Engineer: The target is a DUF86 domain-containing protein, and the sequence here may be only one domain of it. The binder is a 74-residue minibinder.
Target sequence: MSKKGREITDYLNDILGSINDVKEFVSGMTYDAFAADKKTVNAVIRSLEVLGEATKHVPASFRNRHPNIPWNKMAGMRDVLIHDYMGVDLKTVWKVAQERLPEIKPLVEGVVSEKGNE
Starting binder sequence: QDDPSTPAGRRRQFRRMRNTVNYQAFATGAEIPDIGAGDDDDAAEADLAQLTDEQYAYYRRQYLAYLRRRRAAQ

Structure prediction before any mutation:
């Protein structure tokens, strides 16, 4: 299917899938273990890029109906992670993975569940 | 580097600063001041030529503070 046929729920599920993937990838790790594991670092960064890109595709009218989700903060992650000329800030990546994604996961799940009932 | 003396260079520099500041606010849980649009808002790219000097200066200050913190952590 072309990208033109994608619905809002497809992008919301991409966000959720990325959150779940990051949770799995870093499960049981310390920061030092994470920072030394290049495969895991790359997998997490890729998942955050997918999340940021999917967020950009959620329409502003829809985002305005769900202000409890930090859409503006989530948007643009892909561009920052790819284009940071000082190299990727792994402490920031770790904090997003460990603290922010678990906080937003139930909020996005609630939106997907509501959309499915409509 | 982008040349902020041109309108296109100024827009690219602003987007980079805004995206960086918003990403850092996401990581830390900080609030984003209500003075700018998100990266993908329909109106966000409509008229960066009308970006006020005050809005630009705010994001530039936050971005430079981030860079200083980043370098100090090295």
């Amino acid at each position: 299917m072309s990208k033109k046929g994608r619905e809002i729920t497809d992008y919301l599920n991409d966000i959720l899938g990325s959150i779940n993937d990051v949770k799995e990838f870093v499960s049981g790790m310390t920061y030092d273990a994470f920072a030394a594991d290049k495969k895991t670092v790359n997998a997490v960064i890729r998942s955050l890029e997918v999340l940021g890109e999917a967020t950009k595709h959620v329409p502003a009218s829809f985002r305005n109906r769900h202000p409890n989700i930090p859409w503006n903060k989530m948007a643009g992650m892909r561009d920052v992670l790819i284009h940071d000329y000082m190299g990727v800030d792994l402490k920031t990546v770790w904090k997003v993975a460990q603290e922010r994604l678990p906080e937003i996961k139930p909020l996005v799940e609630g939106v997907v569940s509501e959309k499915g009932n409509e | 580097q982008d040349d902020p003396s041109t309108p296109a260079g100024r827009r690219r520099q602003f987007r980079r600063m805004r995206n960086t500041v918003n990403y850092q606010a996401f990581a830390t849980g900080a609030e984003i001041p209500d003075i700018g649009a998100g990266d993908d808002d329909d109106a966000a790219e409509a008229d960066l030529a009308q970006l006020t000097d005050e809005q630009y200066a705010y994001y530039r200050r936050q971005y430079l503070a981030y860079l200083r913190r980043r370098r100090a952590a090295q």
How does the starting design sit?

Analyst: Its first helix carries most of the interface. Binder Phe26 fills a greasy pocket lined by target Pro70, Met74, Met77, Val96, Leu101 and Ile104, while binder Tyr23 lies against target Met77, Val80, Leu81 and Thr92. In the binder's third helix, Arg70 forms a salt bridge with target Asp84. A loop after the first helix runs past target Lys73, and there binder Asp39 pairs with target Lys56 but also sits near the acidic target Asp79. Every structure and outcome we discuss is a prediction model's reading of the interface, not a laboratory measurement.

Engineer: Start with that loop: Asp39Trp+Asp40Gln. What happens?

Analyst: This variant scores far below the starting design, which remains the baseline. Asp39 has the salt bridge with target Lys56; Asp40 has no steady contact. With both changed, the model no longer settles on a placement, so there are no new contacts to read. Losing the charge that pairs with Lys56 may contribute, since tryptophan is neutral, but the pair of mutations isn't separated.

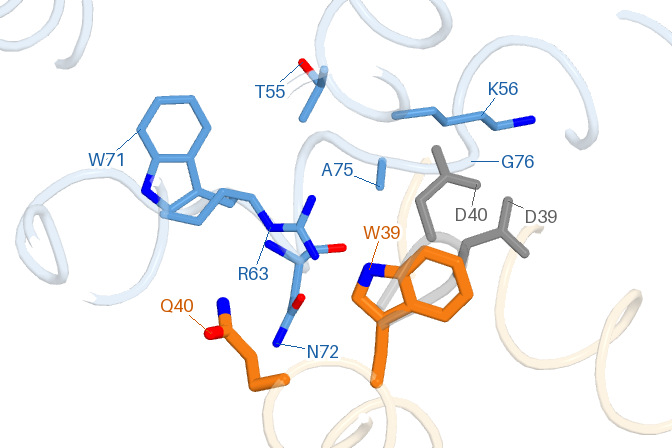
Asp39Trp+Asp40Gln laid onto the earlier pose, with old side chains gray, new ones orange and target residues blue, including Lys56, Arg63 and Asn72. In every panel, a dashed line is a polar contact in that particular model; the text goes by what most predictions agree on, which may be fewer bonds.

Engineer: Next, Asn22His+Tyr63Leu+Arg71Asn, spread over the first and third helices.

Analyst: It is far less likely to bind, by the model, and the baseline stands. Beforehand, binder Asn22 only grazes target Asn72 and Lys73, binder Tyr63 lightly meets target Tyr85, and binder Arg71 rests on target Met86. Afterwards the placement is too uncertain to interpret. Three modest contacts change at once, and nothing shows which matters.

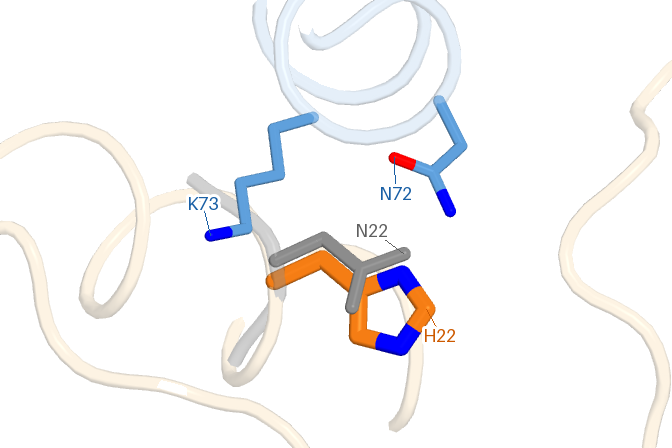
Asn22His in close-up, beside target Asn72 and Lys73.

Engineer: What about Ile32Leu in the loop plus Gln50Leu in the second helix?

Analyst: The model scores this variant above the baseline, so both mutations are carried forward. The contacts at the mutated positions don't explain it: Leu32 loses the touch Ile32 has on target Lys73, and residue 50 has no steady target contact either way. Nearby, binder Asp39 gives up its salt bridge with target Lys56, while binder Asp42 gains a hydrogen bond to target His57 and a backbone one with Lys56. The loop seems to settle differently, but the cause stays open.

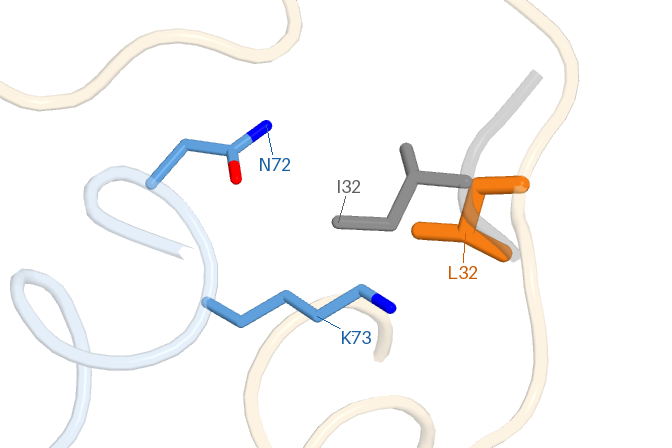
Ile32Leu in close-up, near target Asn72 and Lys73.

Engineer: From that baseline, take three first-helix mutations: Thr20Phe+Asn22Leu+Ala25Ser.

Analyst: Predicted binding strengthens by a large margin, and all three become part of the baseline. Asn22 holds the backbone of target Asn72 with a hydrogen bond; Leu22 trades that for contact with target Asn72, Lys73 and Gly76. Ser25 keeps Ala25's contact with target Lys73 and adds a hydrogen bond to it. Phe20, like Thr20, only skims target Val80. The whole pose shifts too, so the gain can't be assigned to one mutation, though the broader contact at 22 plausibly helps.

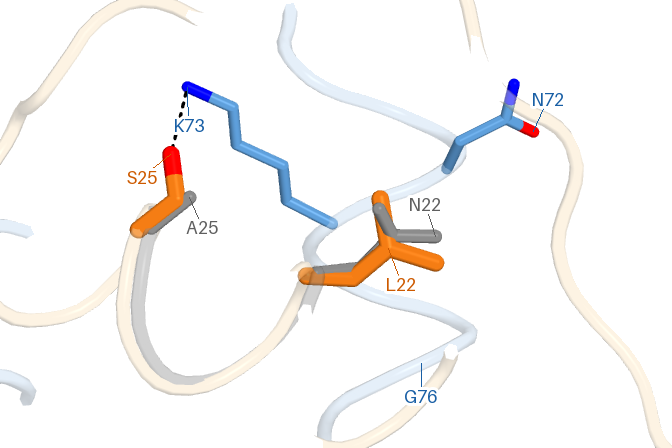
Asn22Leu and Ala25Ser in close-up, with target Asn72, Lys73 and Gly76.

Engineer: Now Tyr23Phe+Tyr66Met, one on each of the helices facing the target.

Analyst: This one is more likely to bind, by the model, and both mutations are kept. Phe23 retains Tyr23's neighbors, target Met77, Val80 and Thr92, and adds Leu81 and Val88. Met66 gives up Tyr66's hydrogen bond to target Asp84 but still touches that residue, and now reaches Gly87 and Val88. Binder Arg69 also gains a hydrogen bond to the backbone of Gly87. A likely reason is that shedding two hydroxyls suits these largely nonpolar surroundings, though the two changes aren't tested apart.

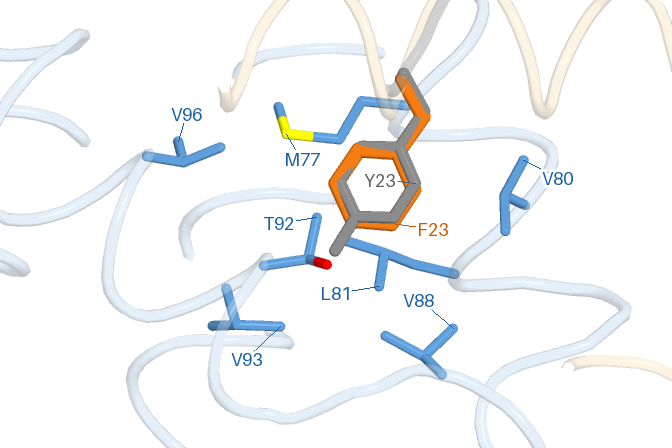
Tyr23Phe in close-up, among target Met77, Val80, Leu81, Val88 and Thr92.

Engineer: Does Gln24Met+Gln62Arg change anything?

Analyst: Hardly: it scores level with the baseline, which stays as it is. Residue 24 grazes target Thr92 as glutamine or methionine, and residue 62, in the third helix, has no steady target contact before or after. Binder Leu32 does lose its touch on target Lys73. Both sites appear to lie at the margin of the interface, where a new side chain has little to act on.

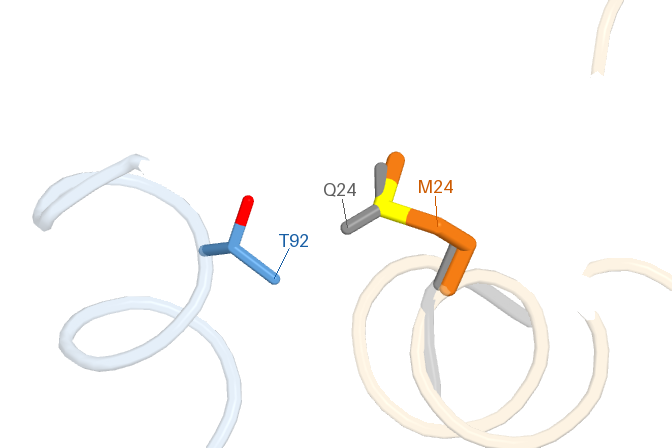
Gln24Met in close-up, beside target Thr92.

Engineer: Then Phe23Met+Arg69Phe.

Analyst: The prediction is weaker binding, so neither mutation is kept. Met23 still meets target Met77, Val80, Leu81 and Thr92 but loses Val88. Phe69 stays against target Gly87 without the hydrogen bond Arg69 makes to its backbone. Phenylalanine's side chain can't form that bond, which may account for part of the loss; the share due to Met23 is unknown.

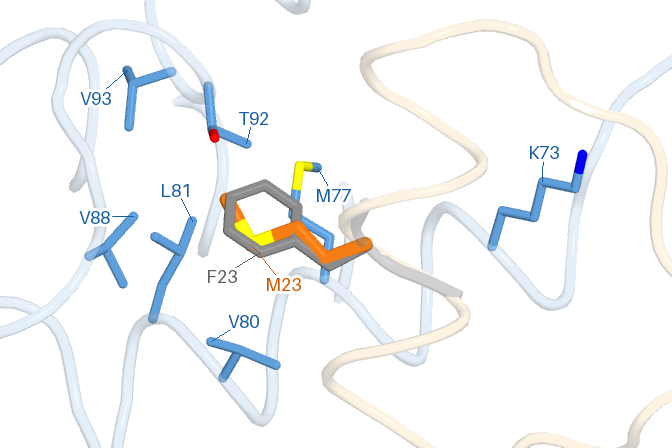
Phe23Met in close-up, with target Met77, Val80, Leu81, Val88 and Thr92 among the residues drawn.

Engineer: How does Phe20Ile+Gly36Tyr+Met66Asn do?

Analyst: It scores far below the baseline and is dropped. Ile20 skims target Val80 much as Phe20 does, and Tyr36, in the loop, even gains a backbone hydrogen bond to target Asn72. The clearest loss is at 66: Asn66 has none of Met66's contacts with target Asp84, Gly87 and Val88. A polar, shorter side chain probably suits that patch poorly, but the other two mutations may also count.

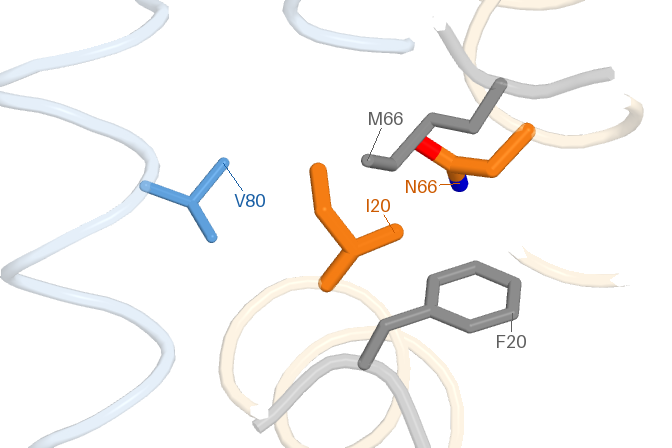
Met66Asn and Phe20Ile, with the old binder laid onto the new pose, near target Val80.

Engineer: And Asp34Gln+Gly36Pro+Arg70Asp?

Analyst: By the model, this variant is less likely to bind, and the baseline holds. Asp70 hydrogen-bonds to the backbone of target Met86 and Gly87, yet it replaces Arg70's salt bridge with a negative charge facing target Asp84. That repulsion is a reasonable explanation. In the loop, Gln34 still grazes target Asn72 and Pro36 loses its light touch there, while binder Ser25 lets go of target Lys73.

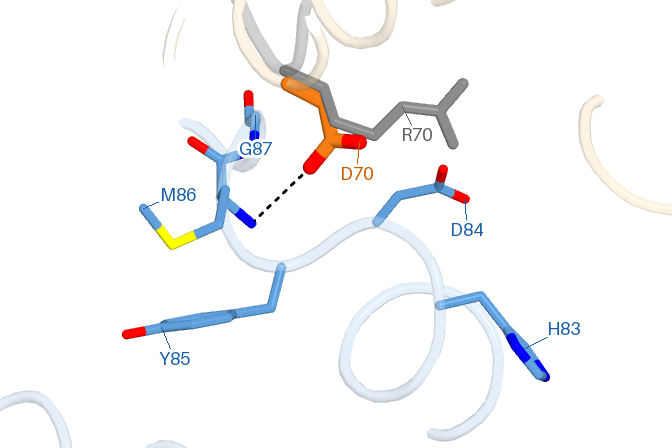
Arg70Asp in close-up, around target His83, Asp84, Tyr85, Met86 and Gly87.

Engineer: Try bulk: Ser25Trp+Met66Tyr+Arg69Trp.

Analyst: Predicted binding falls sharply, and none of the three is kept. Trp25 reaches target Lys73, Arg100 and Ile104 but loses Ser25's hydrogen bond to Lys73. Tyr66 and Trp69 end up with no steady target contact, and the pose shifts. So much aromatic bulk may push the helices out of place, though the culprit among the three isn't isolated.

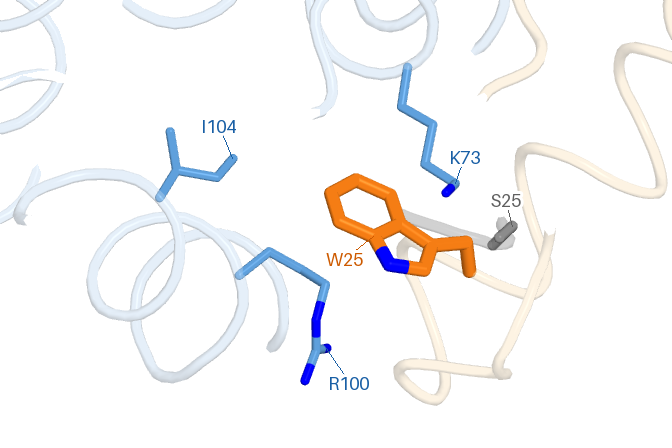
Ser25Trp in close-up, with target Lys73, Arg100 and Ile104.

Engineer: What of Phe23Met+Ala27Leu, both in the first helix?

Analyst: It comes out far below the baseline, which is unchanged. Met23 keeps target Met77 and Val80 but loses Leu81, Val88 and Thr92. Leu27 still touches Thr92, adds target Lys95 and keeps its backbone hydrogen bond to target Arg100. Extra contact at 27 therefore doesn't rescue the variant; the narrower reach at 23 is one plausible cause.

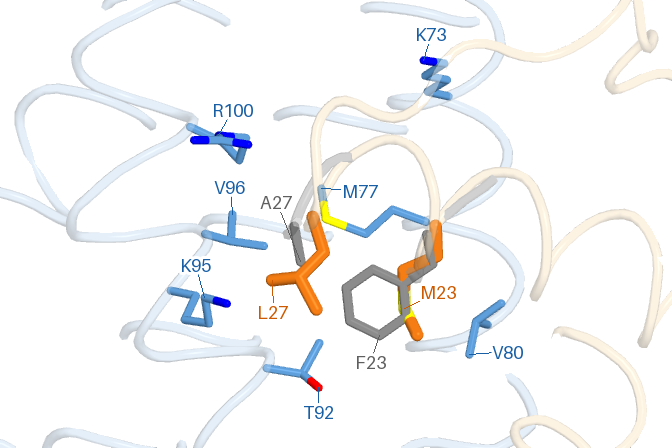
Phe23Met and Ala27Leu in close-up, with target Met77, Val80, Thr92, Lys95 and Arg100 among those drawn.

Engineer: Now Leu22Phe+Ser25Asp+Ala27Val.

Analyst: The model predicts much weaker binding, and the baseline stays. Phe22 keeps only target Lys73, losing Asn72 and Gly76. Asp25 turns the hydrogen bond to Lys73 into a salt bridge, and Val27 adds target Lys95 while keeping its backbone bond to Arg100. On paper two sites gain, so contacts alone don't settle the result. Phe22's poorer fit is a candidate.

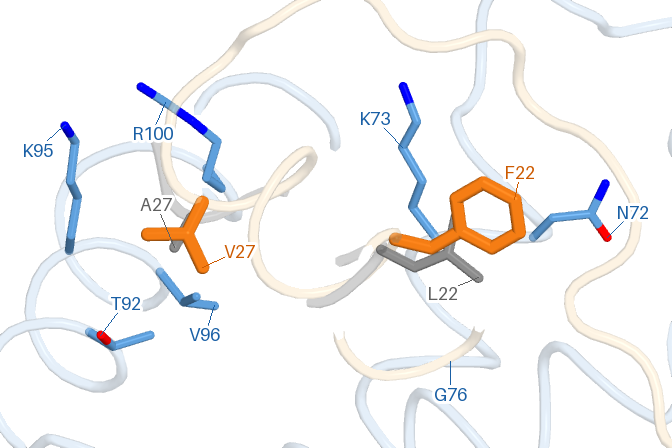
Ala27Val and Leu22Phe in close-up, with target Asn72, Lys73, Gly76, Thr92 and Lys95 among those drawn.

Engineer: Phe23Gln+Ala30Ser?

Analyst: This variant scores far below the baseline, and the model finds no dependable placement for it. Phe23 sits among target Met77, Val80, Leu81, Val88 and Thr92, a mostly nonpolar set where glutamine's polar amide is probably unwelcome. Ala30, at the start of the loop, offers a backbone hydrogen bond to target Lys73, and serine's part in the loss can't be separated.

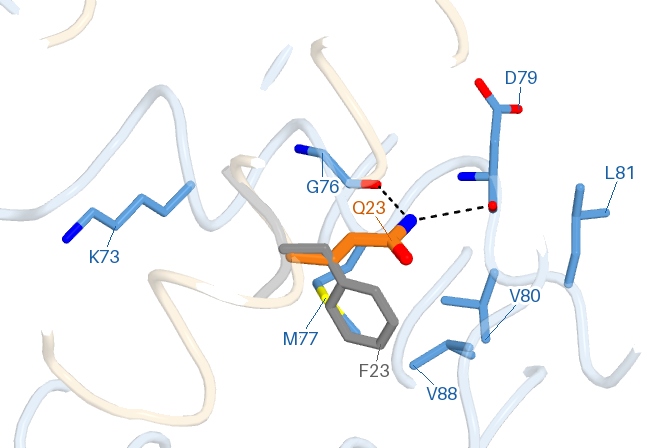
Phe23Gln in close-up, near target Met77, Val80, Leu81 and Val88.

Engineer: On the third helix, Met66Glu+Arg70Ile.

Analyst: It is far less likely to bind, by the model, so the baseline remains. Both new side chains lose steady contact with the target: Glu66 leaves Asp84, Gly87 and Val88, and Ile70 abandons the salt bridge with Asp84. Charge offers a simple reading, as the pair removes a positive partner for Asp84 and adds a negative group nearby.

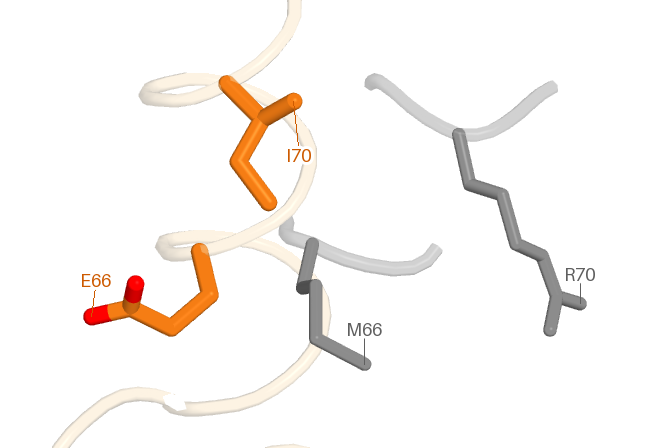
Arg70Ile and Met66Glu, with the old binder laid onto the new pose and no target residue close enough to be drawn.

Engineer: Phe26Lys+Ala37Tyr?

Analyst: Predicted binding drops by a large margin, with no trustworthy pose left. Phe26 is buried against target Pro70, Met74, Met77, Val96 and Ile104, and also touches Lys73 and Arg100. A lysine there would put positive charge in a greasy pocket beside two basic residues, a likely problem. Ala37, which rests on target Asn72, changes too, so its role is unresolved.

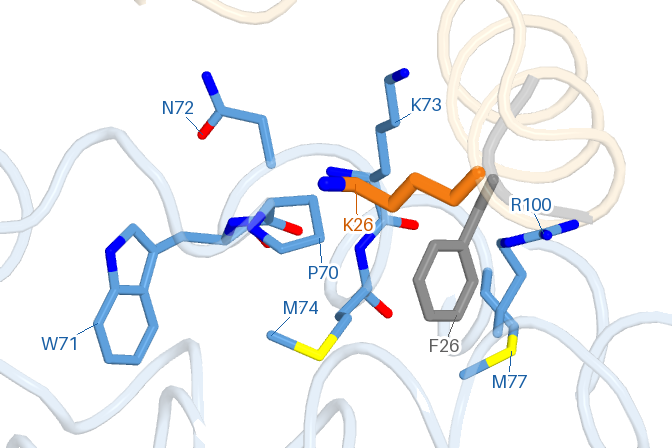
Phe26Lys laid onto the earlier design's pose, with target Pro70, Lys73, Met74, Met77 and Arg100 among those drawn.

Engineer: And Leu22Gln+Phe23Leu+Met66Ser?

Analyst: The variant scores below the baseline, and its mutations are not kept. Gln22 hydrogen-bonds to target Lys73 and touches Val80, but loses Asn72 and Gly76. Leu23 keeps only target Met77 and Thr92, and Ser66 swaps its three contacts for target Asp89. The pose shifts as well. Less nonpolar surface at all three sites is a fair inference for the decline.

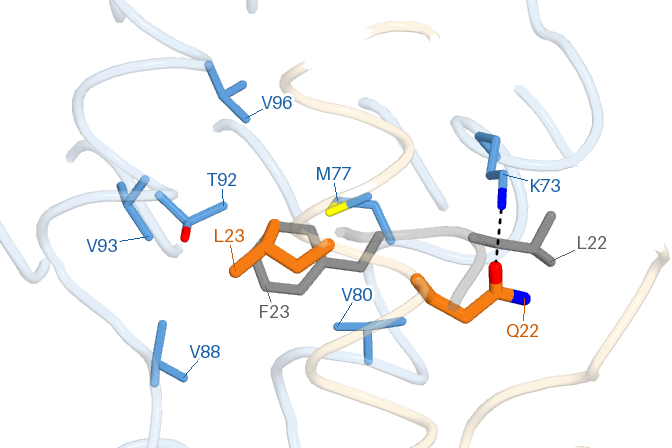
Phe23Leu and Leu22Gln in close-up, with target Lys73, Met77, Val80, Val88 and Thr92 among those drawn.

Engineer: Which design finishes as the overall best?

Analyst: The one carrying Thr20Phe, Asn22Leu, Tyr23Phe, Ala25Ser, Ile32Leu, Gln50Leu and Tyr66Met. It scores far above the starting design, with a confidently predicted interface.
Final binder sequence: QDDPSTPAGRRRQFRRMRNFVLFQSFATGAELPDIGAGDDDDAAEADLALLTDEQYAYYRRQYLAMLRRRRAAQ

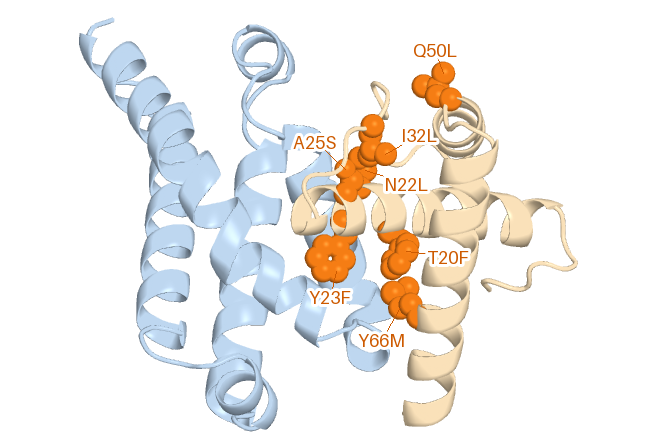
The whole final complex, with the target pale blue, the binder pale orange and the side chains that differ from the start as orange spheres.

Engineer: So what does this target want from a binder?

Analyst: The predictions favor a greasy first helix. At binder position 26, phenylalanine fills the main pocket, and the one replacement tried, lysine, coincides with a collapse. Position 23 favors phenylalanine: methionine, leucine and glutamine all appear in losing variants. Position 22 favors leucine, while histidine, phenylalanine and glutamine fare worse in their combinations. Position 27 is best left as alanine, since leucine and valine add contact without a predicted benefit. Serine at 25 suits target Lys73, though a salt bridge from aspartate there doesn't save its variant.

On the third helix, arginine at 70 answers target Asp84, and arginine at 69 holds the backbone of target Gly87. Position 66 favors methionine over the tyrosine, asparagine, glutamate and serine tried. What to avoid is polar or acidic groups in the greasy contacts, negative charge facing Asp84, and bulk added merely to gain contacts. Because every variant combines mutations, these remain preferences of the model, not proven single-residue effects.